# Mutating a minibinder against a Leptospira membrane-binding protein

The target was a membrane-binding protein from Leptospira, possibly just one domain of it. The binding site spread over several strands and their loops, mixing aromatic and aliphatic side chains with charged ones.

Target sequence: MDNDPEISLGLESTYFYKGQKFSGKMKSIHPNGTIRITSFLNGLEDGPTIDIFPDGQRSAEYFYKQGKRTGIHRGWYENGKARFQYSYQDDLAVGDHWEWHEDGKVYRYAKFENGINVGTKVWRKDGKIYSNYTYSPERLYGVIGSKLCFKLKGDETNKKTIINP

Starting minibinder, 86 residues: DDDADARLTVDGDTVTIDFVVDPESDHAIARRMVRRFRDELREALRAQPDGRVRVIIRFRLRAGARTEDFELPITVRLDPAERRRR

All structures and binding outcomes here were computed, and none was measured. Each candidate added mutations to the baseline, the best binder up to that point.

## Candidate 1: A63R and D79Q

Binder strand residue Ala63 touched target Arg83 and Phe84, while loop residue Asp79 hydrogen-bonded to the target's Leu11 backbone. The prediction for A63R with D79Q was that binding went down.

Arg63 placed a positive charge beside target Arg83, and both positions lost their hydrogen bonds, as did binder Gly64 and Ala65. Repulsion may have disturbed that stretch of backbone.

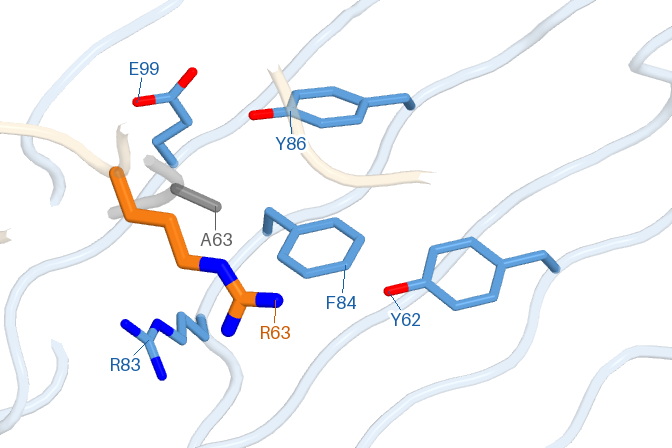
A63R near target Arg83 and Phe84, with the old side chain gray, the new one orange and target residues blue. Only one of the repeated predictions is pictured each time, with dashes for its possible hydrogen bonds; the discussion ignores those that don't recur across predictions.

## Candidate 2: R52Y and E68W

In a binder loop, Arg52 formed salt bridges with target Asp4 and Glu6; on a strand, Glu68 paired with target Arg83. This variant's predicted grip loosened.

Tyr52 found no steady partner, and Trp68 merely lay against the arginine. The aromatic rings apparently could not make up for the lost charge pairs.

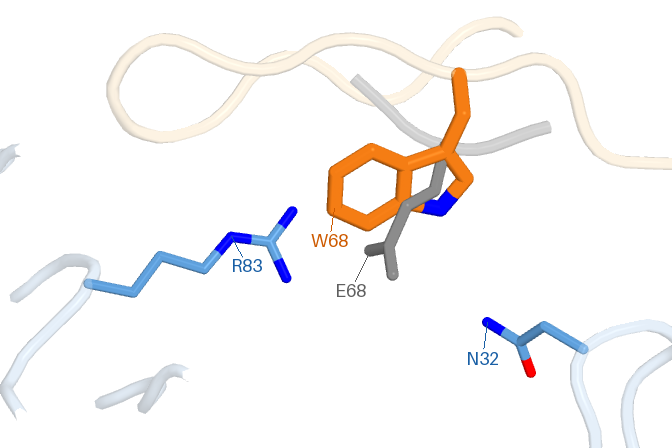
E68W with target Asn32 and Arg83.

## Candidate 3: L78W and E82G

Binder loop residue Leu78 touched target Leu11, and Glu82, in the second helix, sat near the like-charged target Glu12. With L78W and E82G swapped in, modelled binding stayed about level, and the baseline was kept.

Trp78 still touched target Leu11, while Gly82 had no steady contact. Extra bulk and one less repulsion brought no evident net benefit.

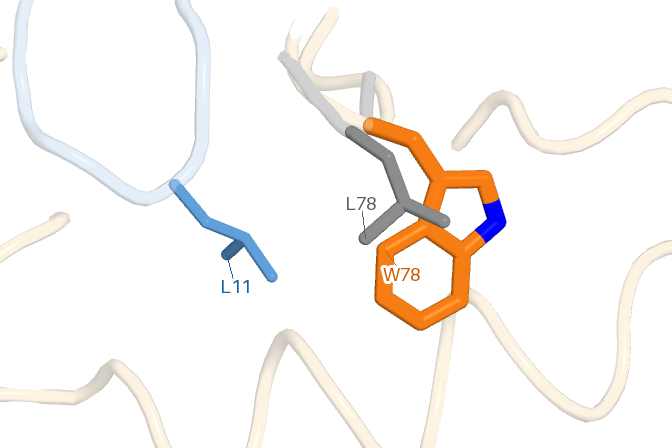
L78W beside target Leu11.

## Candidate 4: R38L and E71N

Arg38, in the binder's first helix, lay against target Leu11 and hydrogen-bonded to its backbone; strand residue Glu71 had no steady partner. Carrying R38L and E71N, the binder was predicted to be weaker.

Leu38 kept the packing but could not make that bond, a plausible cost. Asn71 remained unengaged, and the binder shifted on the target.

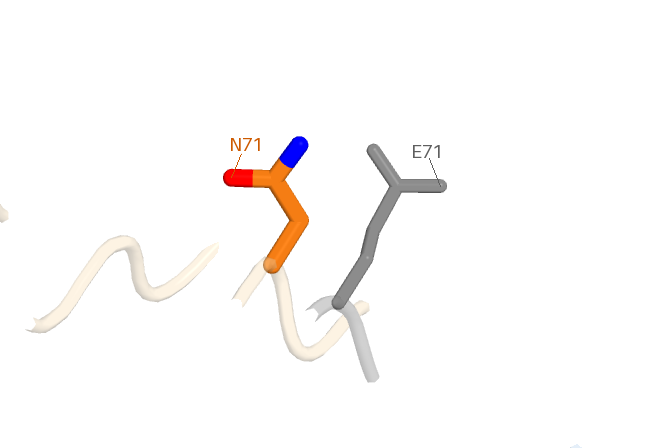
E71N, with no target residue close enough to be drawn.

## Candidate 5: H27F and F70Y

Binder His27, in the first helix, nestled among target Tyr15, Met26 and Phe40 and hydrogen-bonded to Thr38. Strand residue Phe70 touched target His30. The computed call was that binding went up, making this the new baseline.

Phe27 kept the backbone bond to target Tyr15, traded the Thr38 bond for packing and reached Lys160. Tyr70 still touched target His30. A nonpolar ring may suit the largely hydrophobic pocket better, although either mutation could have contributed.

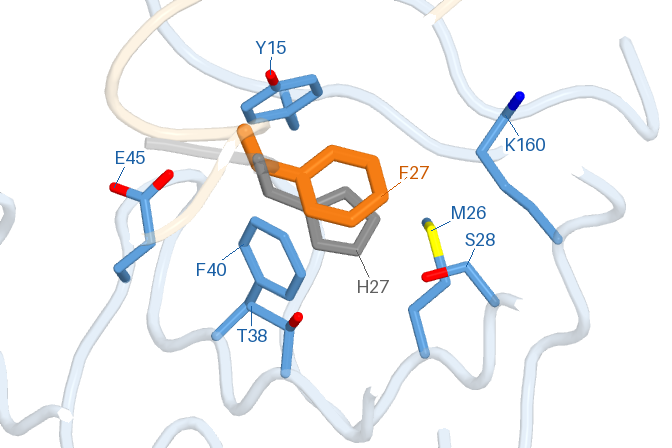
H27F among target Tyr15, Met26, Thr38 and Phe40.

## Candidate 6: P23D and D26F

Binder loop residue Pro23 rested on target Tyr62, Phe84 and Tyr86, and helix residue Asp26 formed a salt bridge with target Arg36. The variant's modelled grip slackened.

Asp23 left target Tyr62 and hydrogen-bonded to Tyr88. Phe26 touched target His30 and Arg36 without any charge pairing, and binder Glu24 lost its polar contacts. Putting charge on an aromatic patch while removing it opposite an arginine probably mismatched both surfaces.

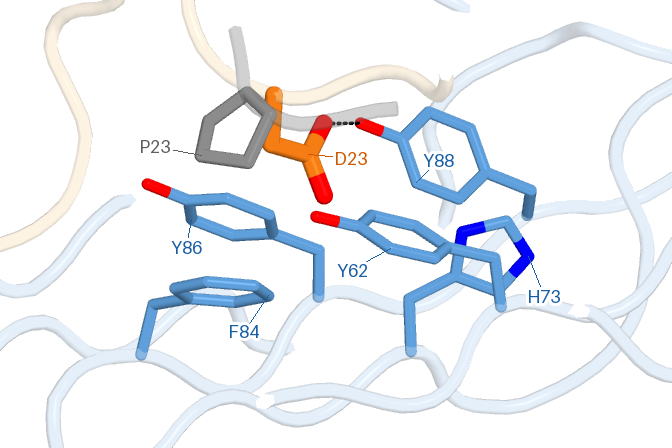
P23D near target Tyr62, Phe84, Tyr86 and Tyr88.

## Candidate 7: E24R and V34G

Binder loop residue Glu24 hydrogen-bonded to target Tyr64 and paired with Arg69, while helix residue Val34 covered target Leu9 and Leu11. Swapping in E24R and V34G left a far weaker predicted binder.

Arg24 faced target Arg69 with the same charge, Gly34 only grazed Ser13, and the binder moved. Repulsion, lost hydrophobic contact and glycine's tendency to destabilize helices may all have mattered.

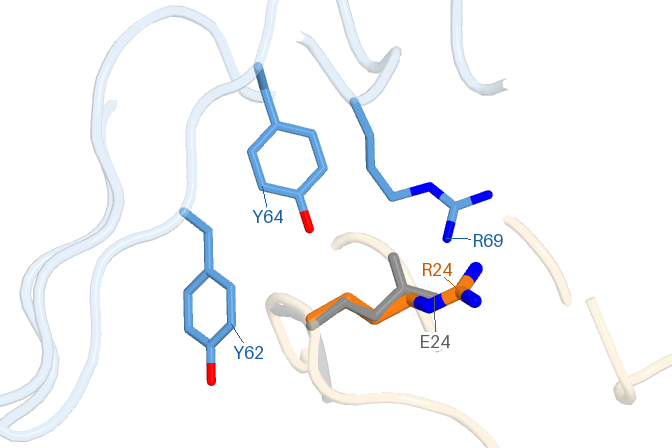
E24R with target Tyr62, Tyr64 and Arg69.

## Candidate 8: D26F and R66G

Binder Asp26 paired with target Arg36. Strand residue Arg66 lay along target Tyr77 and Arg83 and bridged to Glu78 and Glu102. With D26F and R66G, the binder was expected to be weaker than the baseline.

Phe26 touched the arginine, Gly66 hardly reached the target, and the pose changed. Losing salt bridges at both positions was a likely cause.

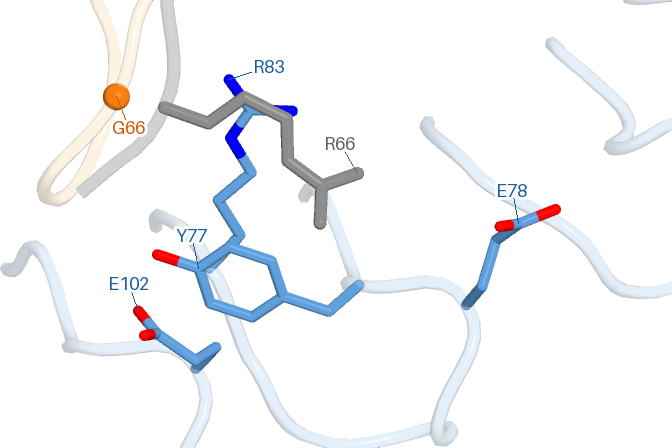
R66G near target Tyr77, Glu78, Arg83 and Glu102.

## Candidate 9: D2N and L41I

Binder loop residue Asp2 only brushed target Arg69, Tyr141 and Gly142, and helix residue Leu41 grazed target Leu11. Predicted binding came out flat, so neither mutation was kept.

Asn2 had no steady partner, while Ile41 settled against target Leu11. These conservative changes at marginal contacts seemed to matter little.

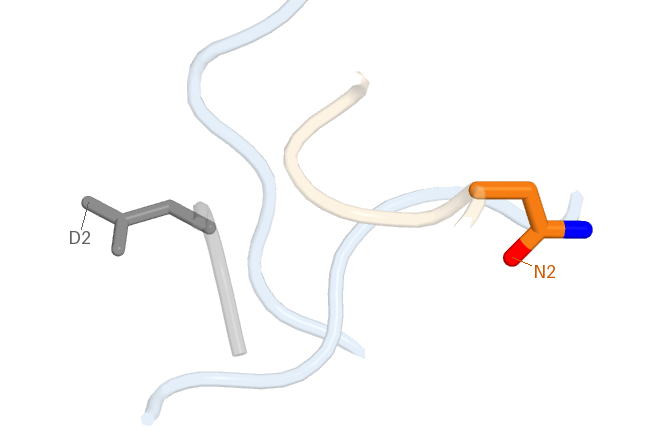
D2N, with the old binder laid onto the new pose and no target residue close enough to be drawn.

## Candidate 10: R31Q and V76T

From the binder's first helix, Arg31 touched target Leu9, Ser13, Tyr15 and Leu44, paired with Glu45 and hydrogen-bonded to the Gly67 backbone. Strand residue Val76 skimmed target Leu9 and Leu11. The computed grip loosened sharply.

Gln31 hydrogen-bonded to target Ser13 and Gly43 but lost Leu9, Leu44, Glu45 and Gly67. Thr76 remained peripheral, so the loss of arginine's reach and charge was the likelier explanation.

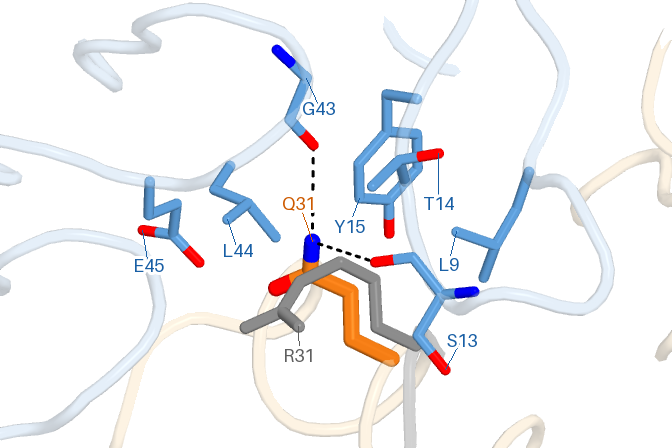
R31Q among target Ser13, Tyr15, Gly43, Leu44 and Glu45.

## Candidate 11: F27L and V34H

Binder Phe27 occupied the pocket around target Tyr15, and Val34 covered target Leu9 and Leu11. With F27L and V34H in place, the binder ended up much weaker in the prediction.

Leu27 no longer reached target Thr38 or Lys160. His34 left target Leu11 and hydrogen-bonded to Ser13 and the Gly10 backbone, and the binder shifted. The new polar bonds apparently could not replace close hydrophobic packing.

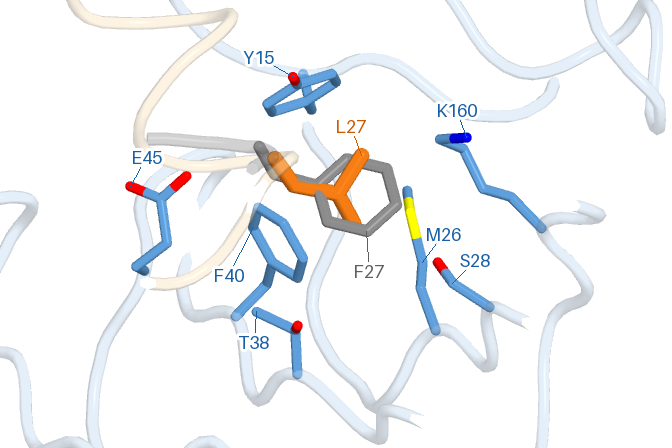
F27L with target Tyr15, Met26, Thr38, Phe40 and Lys160.

## Candidate 12: T9A and F19L

On the binder's first two strands, Thr9 touched target Cys149 and Phe19 grazed target Gly145 and Ser146. Carrying T9A and F19L, the binder was predicted to be stronger, and it became the baseline.

Neither new residue had a steady target contact. Binder Thr75 gained target Ser8, and binder Val20 lost target Ile144, but the contacts did not explain the improvement.

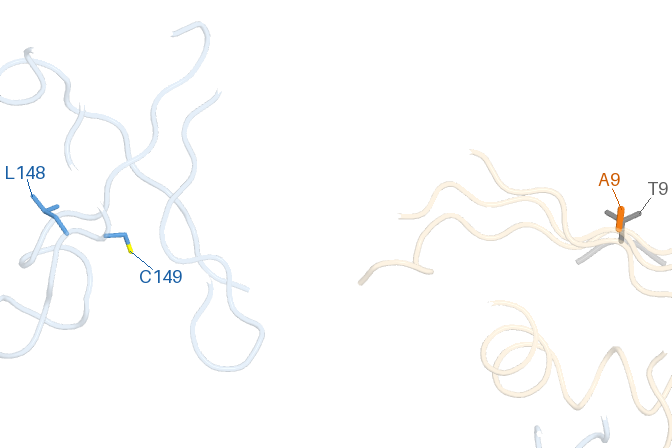
T9A near target Leu148 and Cys149.

## Candidate 13: D18G and D26E

Binder strand residue Asp18 had no steady partner, and Asp26 paired with target Arg36. Here the model's call was that binding fell.

Glu26 kept the salt bridge and added hydrogen bonds to target Ser28, His30 and Asn158, so the contacts offered no explanation. Gly18, still unengaged, may have destabilized its strand.

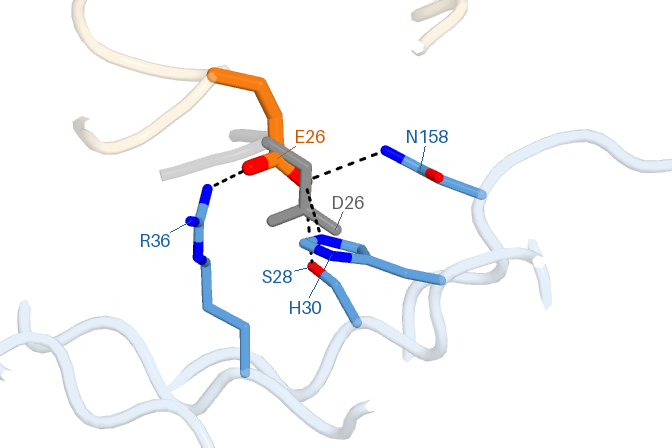
D26E with target Ser28, His30, Arg36 and Asn158.

## Candidate 14: P23L and R42D

Binder Pro23 rested on target Tyr62, Phe84 and Tyr86, and helix residue Arg42 touched target Leu11. This variant's predicted hold weakened.

Both replacements kept those partners, but binder Glu24 lost target Tyr64 and Arg69, as it had in the P23D candidate. Proline's rigidity may have positioned its neighbor, though R42D could also have contributed.

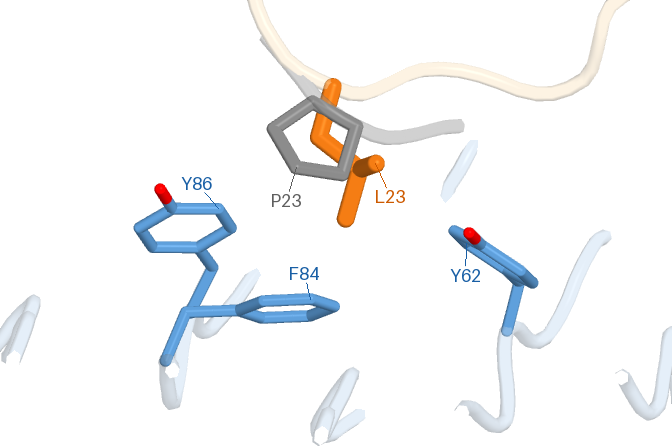
P23L against target Tyr62, Phe84 and Tyr86.

## Candidate 15: E24F and Y70R

Binder Glu24 engaged target Tyr64 and Arg69, and Tyr70 touched target His30. Swapping in E24F and Y70R gave a weaker modelled binder.

Phe24 made only glancing contacts, and Arg70 left target His30 and sat near Arg36. Both changes probably suited the target's nearby arginines poorly.

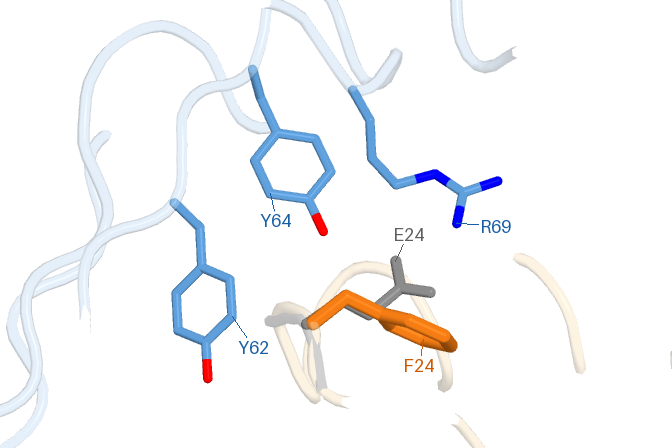
E24F near target Tyr62, Tyr64 and Arg69.

## Candidate 16: F27H and Y70A

Binder Phe27 sat against target Tyr15, Met26, Thr38 and Phe40, with Tyr70 against target His30. Carrying F27H and Y70A, the binder was expected to be weaker.

His27 regained its hydrogen bond to target Thr38, while Ala70 lost steady contact. This fitted a preference for phenylalanine at 27 or a ring at 70, without separating the two.

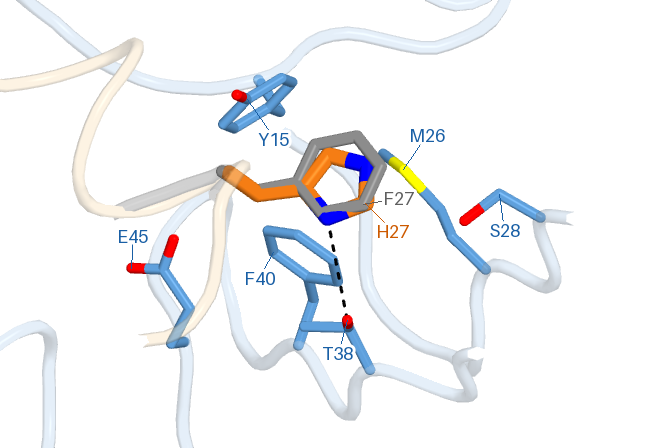
F27H among target Tyr15, Met26, Thr38 and Phe40.

## The final design

Candidate 12 was the best overall, carrying H27F, F70Y, T9A and F19L. It was predicted to bind far better than the starting design, with a confidently modelled interface.

Final sequence: DDDADARLAVDGDTVTIDLVVDPESDFAIARRMVRRFRDELREALRAQPDGRVRVIIRFRLRAGARTEDYELPITVRLDPAERRRR

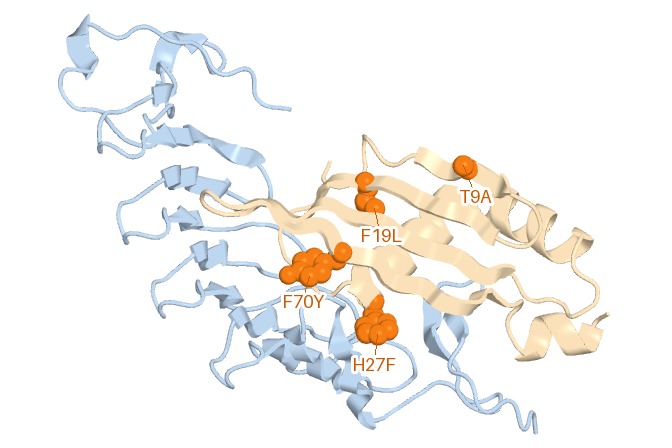
The final complex, with the target pale blue, the binder pale orange and side chains that differ from the start as orange spheres.

## What this target wants from a binder

Mutations always came in pairs, so these preferences are inferences. In the binder's first helix, the predictions favored phenylalanine at 27 for the pocket around target Tyr15, arginine at 31 to reach target Glu45, and a small hydrophobic residue at 34 over target Leu9 and Leu11. The largest predicted losses all involved changing 31 or 34.

Elsewhere they favored proline at binder position 23 on the target's aromatic patch, a small residue at 63 and an aromatic ring at 70. Binder Thr75 and Arg77, never mutated, paired backbone to backbone with target Leu9.

They also favored complementary charges: binder Glu24, Asp26 and Glu68 opposite target Arg69, Arg36 and Arg83, and binder Arg52 and Arg66 opposite the target's acidic loops. The changes to avoid, by these predictions, were placing arginine beside target arginines, trading salt bridges for aromatic bulk, and putting glycine at well-packed positions.